Single-residue changes in a nanobody designed against a Methanobrevibacter winged helix-turn-helix protein

The target was a winged helix-turn-helix domain-containing protein from Methanobrevibacter.

Target sequence: MLFDIPLCTIIEDEEISDEELEKLLDELEDLTDEKQDMEIISLLSRSKKRLEVLESLKNENKIPSVISKDINDSSHHISKYLKTLKESGLVVCLNENDKRYRYYSITPKGTKYLNIVKNKK

Starting nanobody (VHH) binder, numbered sequentially along the chain: QVQLQESGGGLVQPGGSLRLSCAASGSSFKYMIVGWYRQAPGKQREQVATINHQGNPYYADSVKGRFTISRDNAKNTVYLQMNSLKPEDTAVYYCNAREQGSGPGAYESWGQGTQVTVSS

Co-folded model of the target and the binder:
């Protein structure tokens, strides 16, 4: 089982075809999309507060103090929820350069998952 | 990726009005967050107005009440209606579009700009 065969030859003999590689990459992309869906649905389902923040932004751009009032929670907690939602691509800040009054918007991805979670009882 | 083309700039007297257009080409316009920015000579580029995919706007304080941003998804176009123009509004106005909001794979595109000059 042996070292008389160069490593490049062994690698080439085990090399999959371009067609097989493309099929494998397509399958991995599909599995990755399904995994992301489950992770986001879980993130929203495990925290009613994250879901309430997202729903508060459903029809209107808001600053954190308005969101805090809408869901009756502290501004510190709102900042944490917004950070998590932003990192997942569910919300976006419309004016990143103004640190006094940051306006947040739900994204199309946020609308998609809000509807999915709200329609599952 | 999206390509953006601004139009509608020009010279106007104080108190006048202009309407800027930002025409988008590409497959994703209806999912985009589109904004207008401006840059006067010697100044930093500043945000003017932004409109999200649902049509909900944000305005900078300096233009609130005078400018209106709107979108027409059928024409893949965003408009900036500028009323009660002041000399301070003189700048190059740029259209900006962001796909998918923020996060991995987000793209940002800029137009080439259109000059607005408000002068008596």
């Amino acid at each position: 089982m042996l070292f008389d065969i160069p490593l490049c030859t062994i690698i080439e003999d085990e090399e999959i075809s371009d067609e097989e590689l493309e099929k494998l990459l397509d399958e991995l992309e599909d599995l990755t999309d399904e995994k992301q869906d489950m992770e986001i649905i879980s993130l929203l389902s495990r925290s009613k507060k994250r879901l309430e923040v997202l729903e508060s932004l459903k029809n209107e751009n808001k600053i954190p103090s308005v969101i805090s009032k809408d869901i009756n929670d502290s501004s510190h907690h709102i900042s944490k929820y917004l950070k998590t939602l932003k990192e997942s691509g569910l919300v976006v800040c419309l004016n990143e350069n103004d640190k006094r009054y940051r306006y947040y918007s739900i994204t199309p991805k946020g609308t998609k998952y809000l509807n999915i979670v709200k329609n599952k009882k | 990726q999206v390509q953006l083309q601004e139009s509608g700039g020009g010279l106007v007297q104080p108190g006048g009005s202009l309407r800027l257009s930002c025409a988008a080409s590409g497959s994703s316009f209806k999912y985009m967050i589109v904004g207008w920015y401006r840059q006067a000579p010697g100044k930093q580029r500043e945000q003017v107005a932004t409109i999200n995919h649902q049509g909900n706007p944000y305005y900078a304080d300096s233009v609130k009440g005078r400018f209106t941003i709107s979108r027409d998804n059928a024409k893949n176009t965003v408009y900036l209606q500028m009323n009660s123009l002041k000399p301070e509004d003189t700048a190059v106005y740029y259209c900006n579009a962001r796909e998918q909001g923020s996060g991995p794979g987000a793209y940002e595109s800029w137009g080439q700009g259109t000059q607005v000059t408000v002068s008596s």

All structures and binding outcomes described here were computed, and no affinity measurement supports them.

The first candidate changed binder Gln100 to Glu in CDR3, which was predicted to compromise affinity for the target. Gln100 had made no persistent contact with the target, and the Glu variant could not be placed reliably, so the contacts did not explain the loss. As the two side chains are similar in size, the added negative charge may have been responsible. The starting design remained the parent.

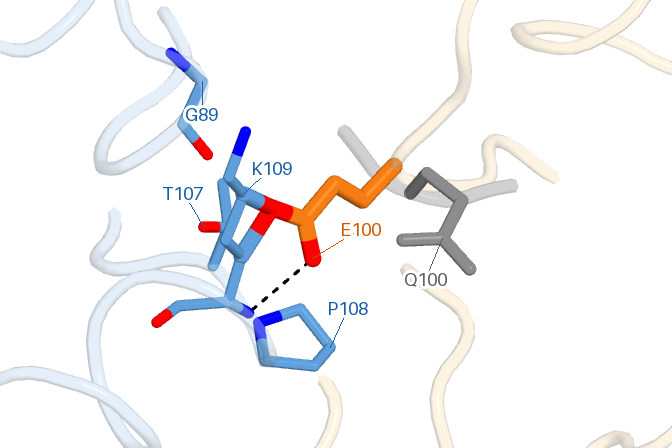
Binder Gln100 to Glu, with the old side chain in gray, the new one in orange, and target residues Gly89, Thr107, Pro108 and Lys109 in blue. Each close-up shows one of several predicted models, with close polar atoms joined by dashes; a bond that most other predictions lack is treated as absent in the text.

With Glu99 changed to Asp, also in CDR3, the binder was predicted to bind the target more strongly. Neither residue was in stable contact with the target, leaving the gain without a direct explanation. Asp keeps the charge on a shorter side chain and may have acted through the conformation of the loop. This candidate became the parent.

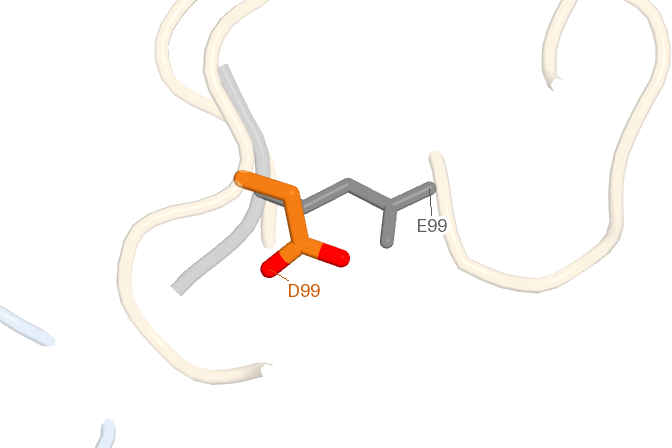
Binder Glu99 to Asp, with no target residue near enough to be drawn.

In the modelled complex, binder Thr50 to Ile in CDR2 was a roughly affinity-neutral change. Thr50 only grazed target Leu94, whereas Ile packed against it. An aliphatic side chain is a reasonable partner for leucine, but the closer contact brought no evident benefit, and the parent kept Thr50.

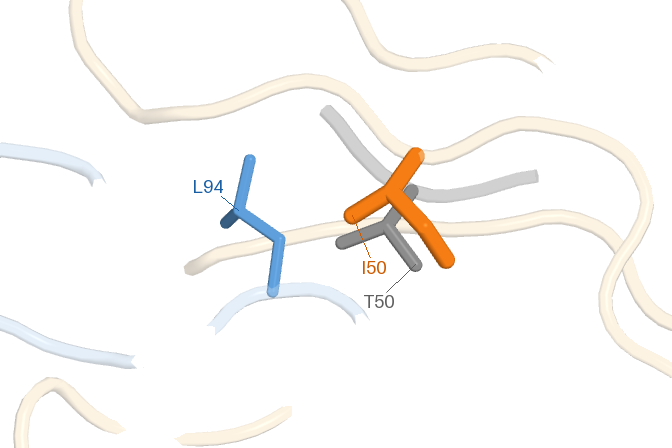
Binder Thr50 to Ile, shown with target Leu94.

For the candidate carrying Asn52 to His in CDR2, predicted affinity was far lower than the parent's. Binder Asn52 had formed hydrogen bonds with target Asn61 and Ser105, linking a loop and a strand, and no dependable binding arrangement emerged with His. The compact amide probably suited the spacing of these polar partners in a way that the bulkier ring could not. The change was discarded.

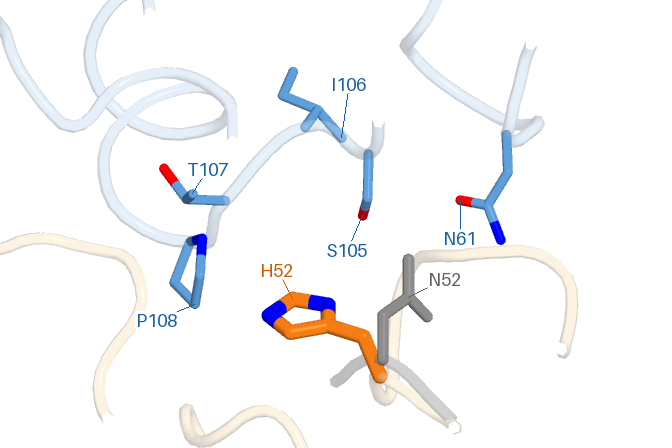
Binder Asn52 to His, overlaid on the parent's pose, with target Asn61, Ser105, Ile106, Thr107 and Pro108.

Changing binder Arg98 to Tyr in CDR3 was expected to disfavor complex formation. Arg98 had made a hydrogen bond to the backbone of target Cys93, while the position of the Tyr variant on the target was uncertain. A rigid, neutral ring may have been a poor substitute for the reach and charge of arginine. The parent was retained.

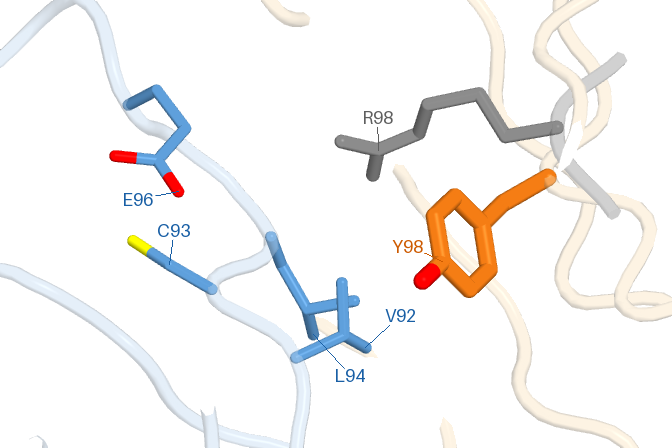
Binder Arg98 to Tyr, shown with target Val92, Cys93, Leu94 and Glu96.

Another change at this binder position, Arg98 to Val, was computed to weaken affinity for the target. The hydrogen bond to the backbone of target Cys93 was lost, and the short, nonpolar Val made no lasting contact in its place. Since a small replacement fell short as well as a large one, the bulk of Tyr seemed unlikely to be the whole explanation. Arg98 was kept.

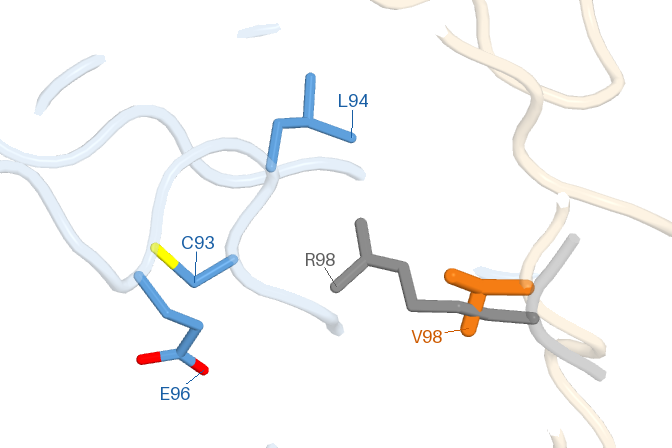
Binder Arg98 to Val, shown with target Cys93, Leu94 and Glu96.

Bearing Pro57 to Gln in CDR2, the binder was predicted to bind much less strongly. Pro57 lay only in light contact with target Asn61 in the parent, and the Gln variant gave no trustworthy model of the complex. So marginal a contact did not account for so large a loss. Proline restricts the backbone and may have held the neighboring CDR2 residues in position. The change was not carried forward.

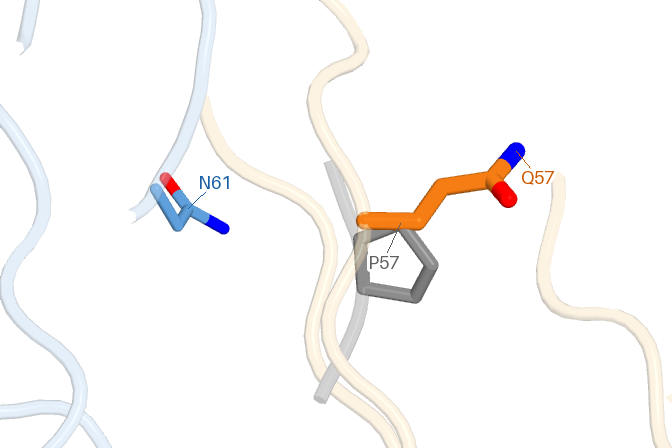
Binder Pro57 to Gln, shown with target Asn61.

For the binder in complex with the target, Thr50 to Trp in CDR2 was predicted to be an affinity-reducing change. Thr50 had just reached target Leu94, and with Trp the binder could not be positioned with confidence. Given that Ile had been tolerated, the site probably had room for a moderate aliphatic group but not for an indole ring. The parent was unchanged.

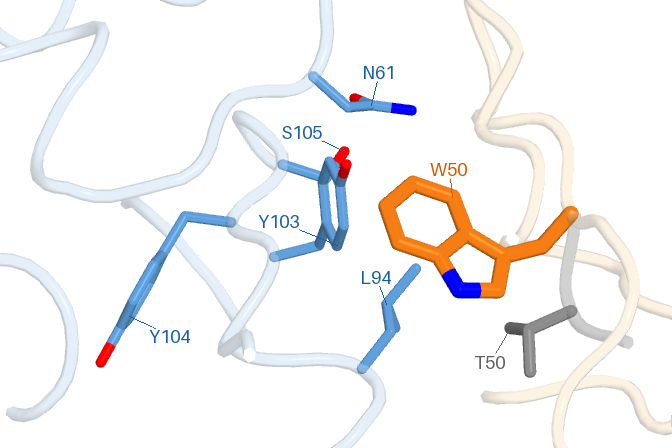
Binder Thr50 to Trp, shown with target Asn61, Leu94, Tyr103, Tyr104 and Ser105.

The candidate with Ile33 to Leu in CDR1 had higher predicted affinity than the parent. Binder Ile33 had rested against target Val92 and Leu94, whereas Leu contacted only Leu94. Elsewhere, binder Gln100 replaced binder Tyr31 as a packing partner of target Pro108. Leu preserves size and hydrophobicity while moving the branch point away from the backbone, which may have let the surfaces settle together more comfortably, although the contacts alone did not establish this. The candidate, carrying Leu33 and Asp99, became the parent.

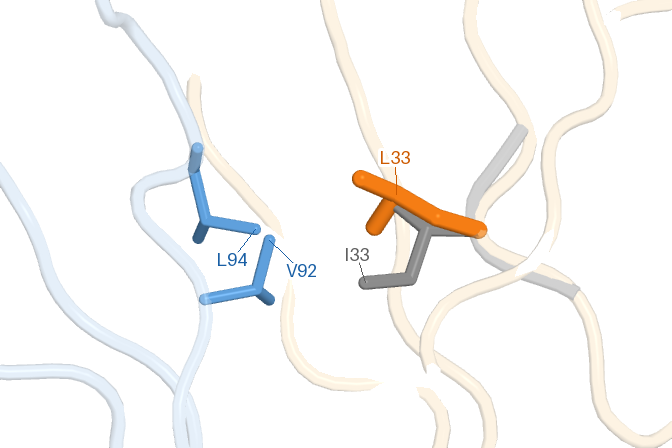
Binder Ile33 to Leu, shown with target Val92 and Leu94.

Binder Asn56 to Trp in CDR2 was expected to hinder complex formation. Asn56 had hydrogen-bonded to the backbone of target Asn59 and, through its own backbone, to target Asn61. Trp instead lay against target Lys58, Asn59, Glu60 and Asn61. The parent's contact between binder His53 and target Ile106 also disappeared, as did a hydrogen bond from the backbone of binder Pro57 to target Asn61. On this polar stretch, aromatic packing apparently did not make up for the lost interactions, and Asn56 was retained.

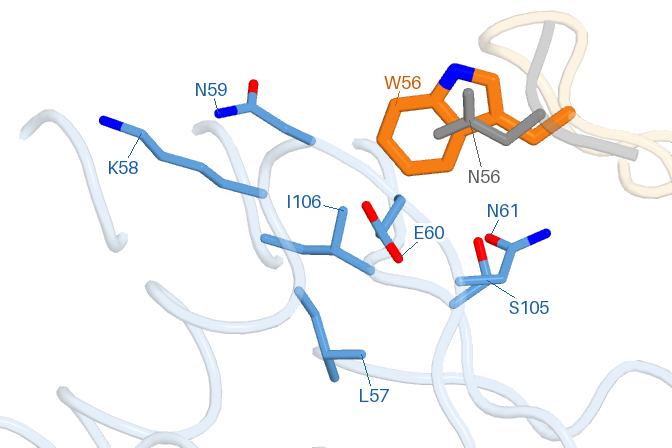
Binder Asn56 to Trp, shown with target Leu57 through Asn61, Ser105 and Ile106.

The Arg98 to Tyr change in CDR3, now made in the parent containing Leu33, was predicted to compromise affinity severely. Here binder Arg98 only brushed target Val92 and Cys93. Tyr made no consistent target contact, and binder Gln100 lost its packing against target Pro108. Arg98 therefore seemed to matter even without its hydrogen bond to the target, perhaps by supporting the shape of CDR3. The change was again set aside.

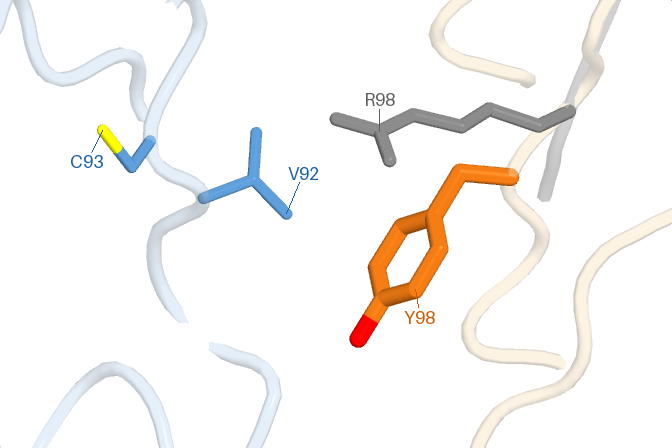
Binder Arg98 to Tyr, shown with target Val92 and Cys93.

With His53 changed to Trp in CDR2, the binder was predicted to bind more tightly. His53 had packed against target Ile106, Thr107 and Pro108. Trp kept the contacts with Thr107 and Pro108, extended to Thr111 in the target helix, and formed a hydrogen bond to the Ile106 backbone. Binder Tyr31 regained contact with target Pro108, while the backbone of binder Asn56 lost its hydrogen bond to target Asn61. The indole probably suited this junction of strand and helix because it combines a broad packing face with a hydrogen-bond donor. This candidate became the parent, adding Trp53 to Leu33 and Asp99.

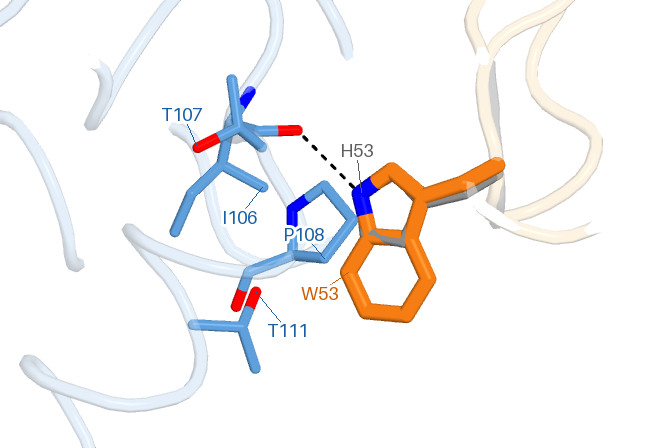
Binder His53 to Trp, shown with target Ile106, Thr107, Pro108 and Thr111.

In the computed complex, binder Leu33 to Tyr in CDR1 was a strongly affinity-reducing change. Leu33 contacted both target Val92 and Leu94 in this parent, and Tyr preserved that packing while adding a hydrogen bond to the backbone of target Ile106. Hydrogen bonds also returned between the binder Asn56 backbone and target Asn61, and between binder Arg98 and the target Cys93 backbone. These gains did not explain the result. The larger ring may have crowded the site, or its hydroxyl may have been costly to bury. Leu33 was kept.

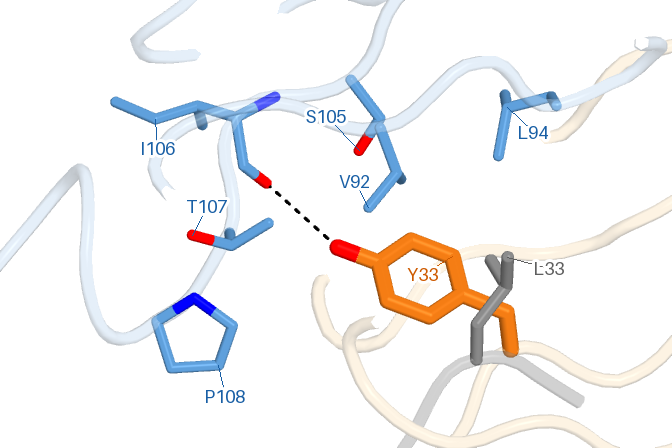
Binder Leu33 to Tyr, shown with target Val92, Leu94 and Ser105 through Pro108.

For the candidate carrying Thr50 to Leu in CDR2, predicted affinity was similar to the parent's. Leu turned a glancing contact with target Leu94 into direct packing. Hydrogen bonds also appeared from the binder Asn56 backbone to target Asn61 and from binder Tyr58 to target Asn95. As with Ile, a moderate hydrophobic group seemed to be accommodated without advantage, and the change was not adopted.

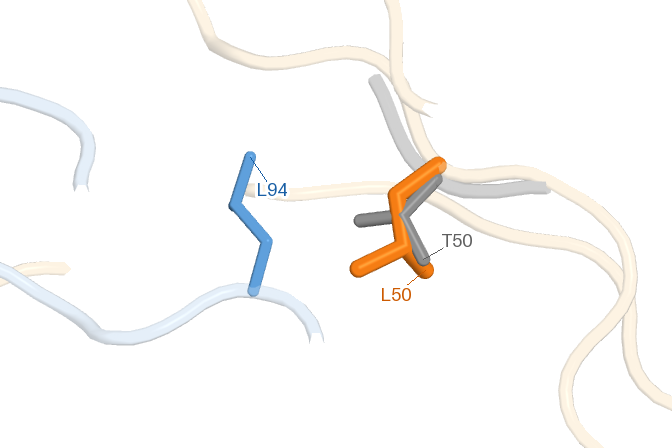
Binder Thr50 to Leu, shown with target Leu94.

Changing binder Tyr58 to Ala in CDR2 was expected to disfavor complex formation greatly. Tyr58 had covered target Leu94, Asn95 and Tyr103. Ala still touched Leu94 and Tyr103 but no longer reached Asn95, and the binder shifted on the target. A methyl group probably could not fill the space left by the ring, and a regained hydrogen bond between the binder Asn56 backbone and target Asn61 did not compensate. The parent kept Tyr58.

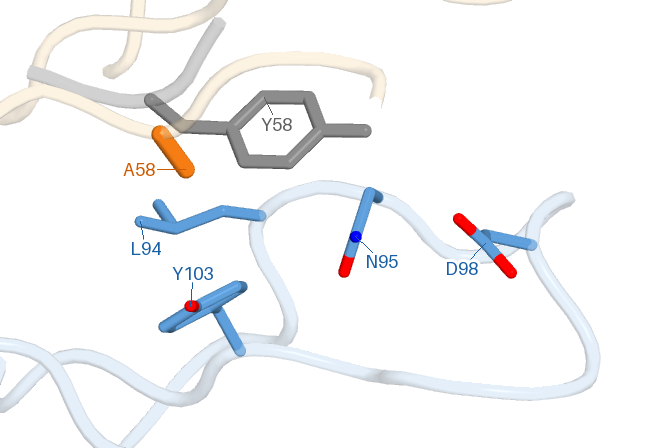
Binder Tyr58 to Ala, shown with target Leu94, Asn95, Asp98 and Tyr103.

The best design overall combined Ile33 to Leu, His53 to Trp and Glu99 to Asp. It was predicted to bind far better than the starting nanobody, although confidence in its modelled interface was only moderate.

Final binder sequence: QVQLQESGGGLVQPGGSLRLSCAASGSSFKYMLVGWYRQAPGKQREQVATINWQGNPYYADSVKGRFTISRDNAKNTVYLQMNSLKPEDTAVYYCNARDQGSGPGAYESWGQGTQVTVSS

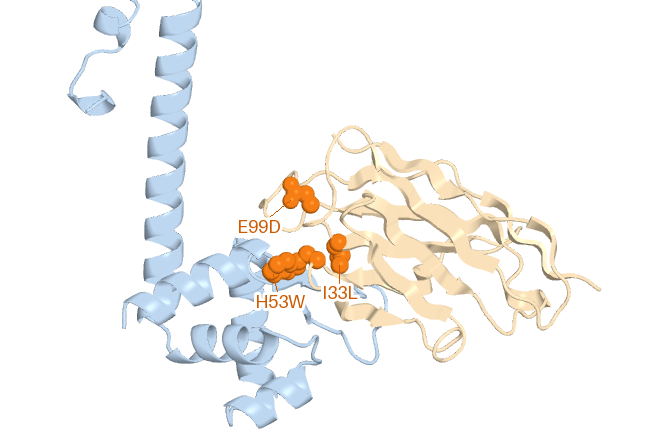
The whole final complex, with the target in pale blue, the binder in pale orange, and the changed binder side chains Leu33, Trp53 and Asp99 as orange spheres.

Taken together, the predictions favored an interface carried largely by CDR2, with aromatic side chains at binder positions 53 and 58 and compact polar ones at 52 and 56. Trp53 spanned target Thr107, Pro108 and Thr111 while hydrogen-bonding to the Ile106 backbone, and Tyr58 lay across target Leu94, Asn95 and Tyr103. Asn52 engaged target Asn61 and Ser105, and Asn56 the backbone of target Asn59. In CDR1, Leu was the best residue tried at position 33, opposite the hydrophobic target residues Val92 and Leu94, while binder Tyr31 joined the neutral Gln100 of CDR3 against target Pro108. The final model also had hydrogen bonds from binder Gln47 and Gln54 to the backbones of target Leu94 and Lys58, respectively, and a salt bridge between binder Asp61 and target Arg100, although no candidate tested their importance.

The predictions also favored binder Pro57, Arg98 and Asp99 despite their limited or absent target contacts, possibly because they shaped the loops, and position 50 accepted Thr, Ile or Leu about equally. They argued against Tyr at 33, Trp at 50 or 56, His at 52 and Glu at 100, and against removing the ring of Tyr58 or replacing Pro57 or Arg98 with the residues tried. Added contacts alone were an unreliable guide to predicted affinity, which appeared to depend more on whether each side chain matched its site in size and polarity.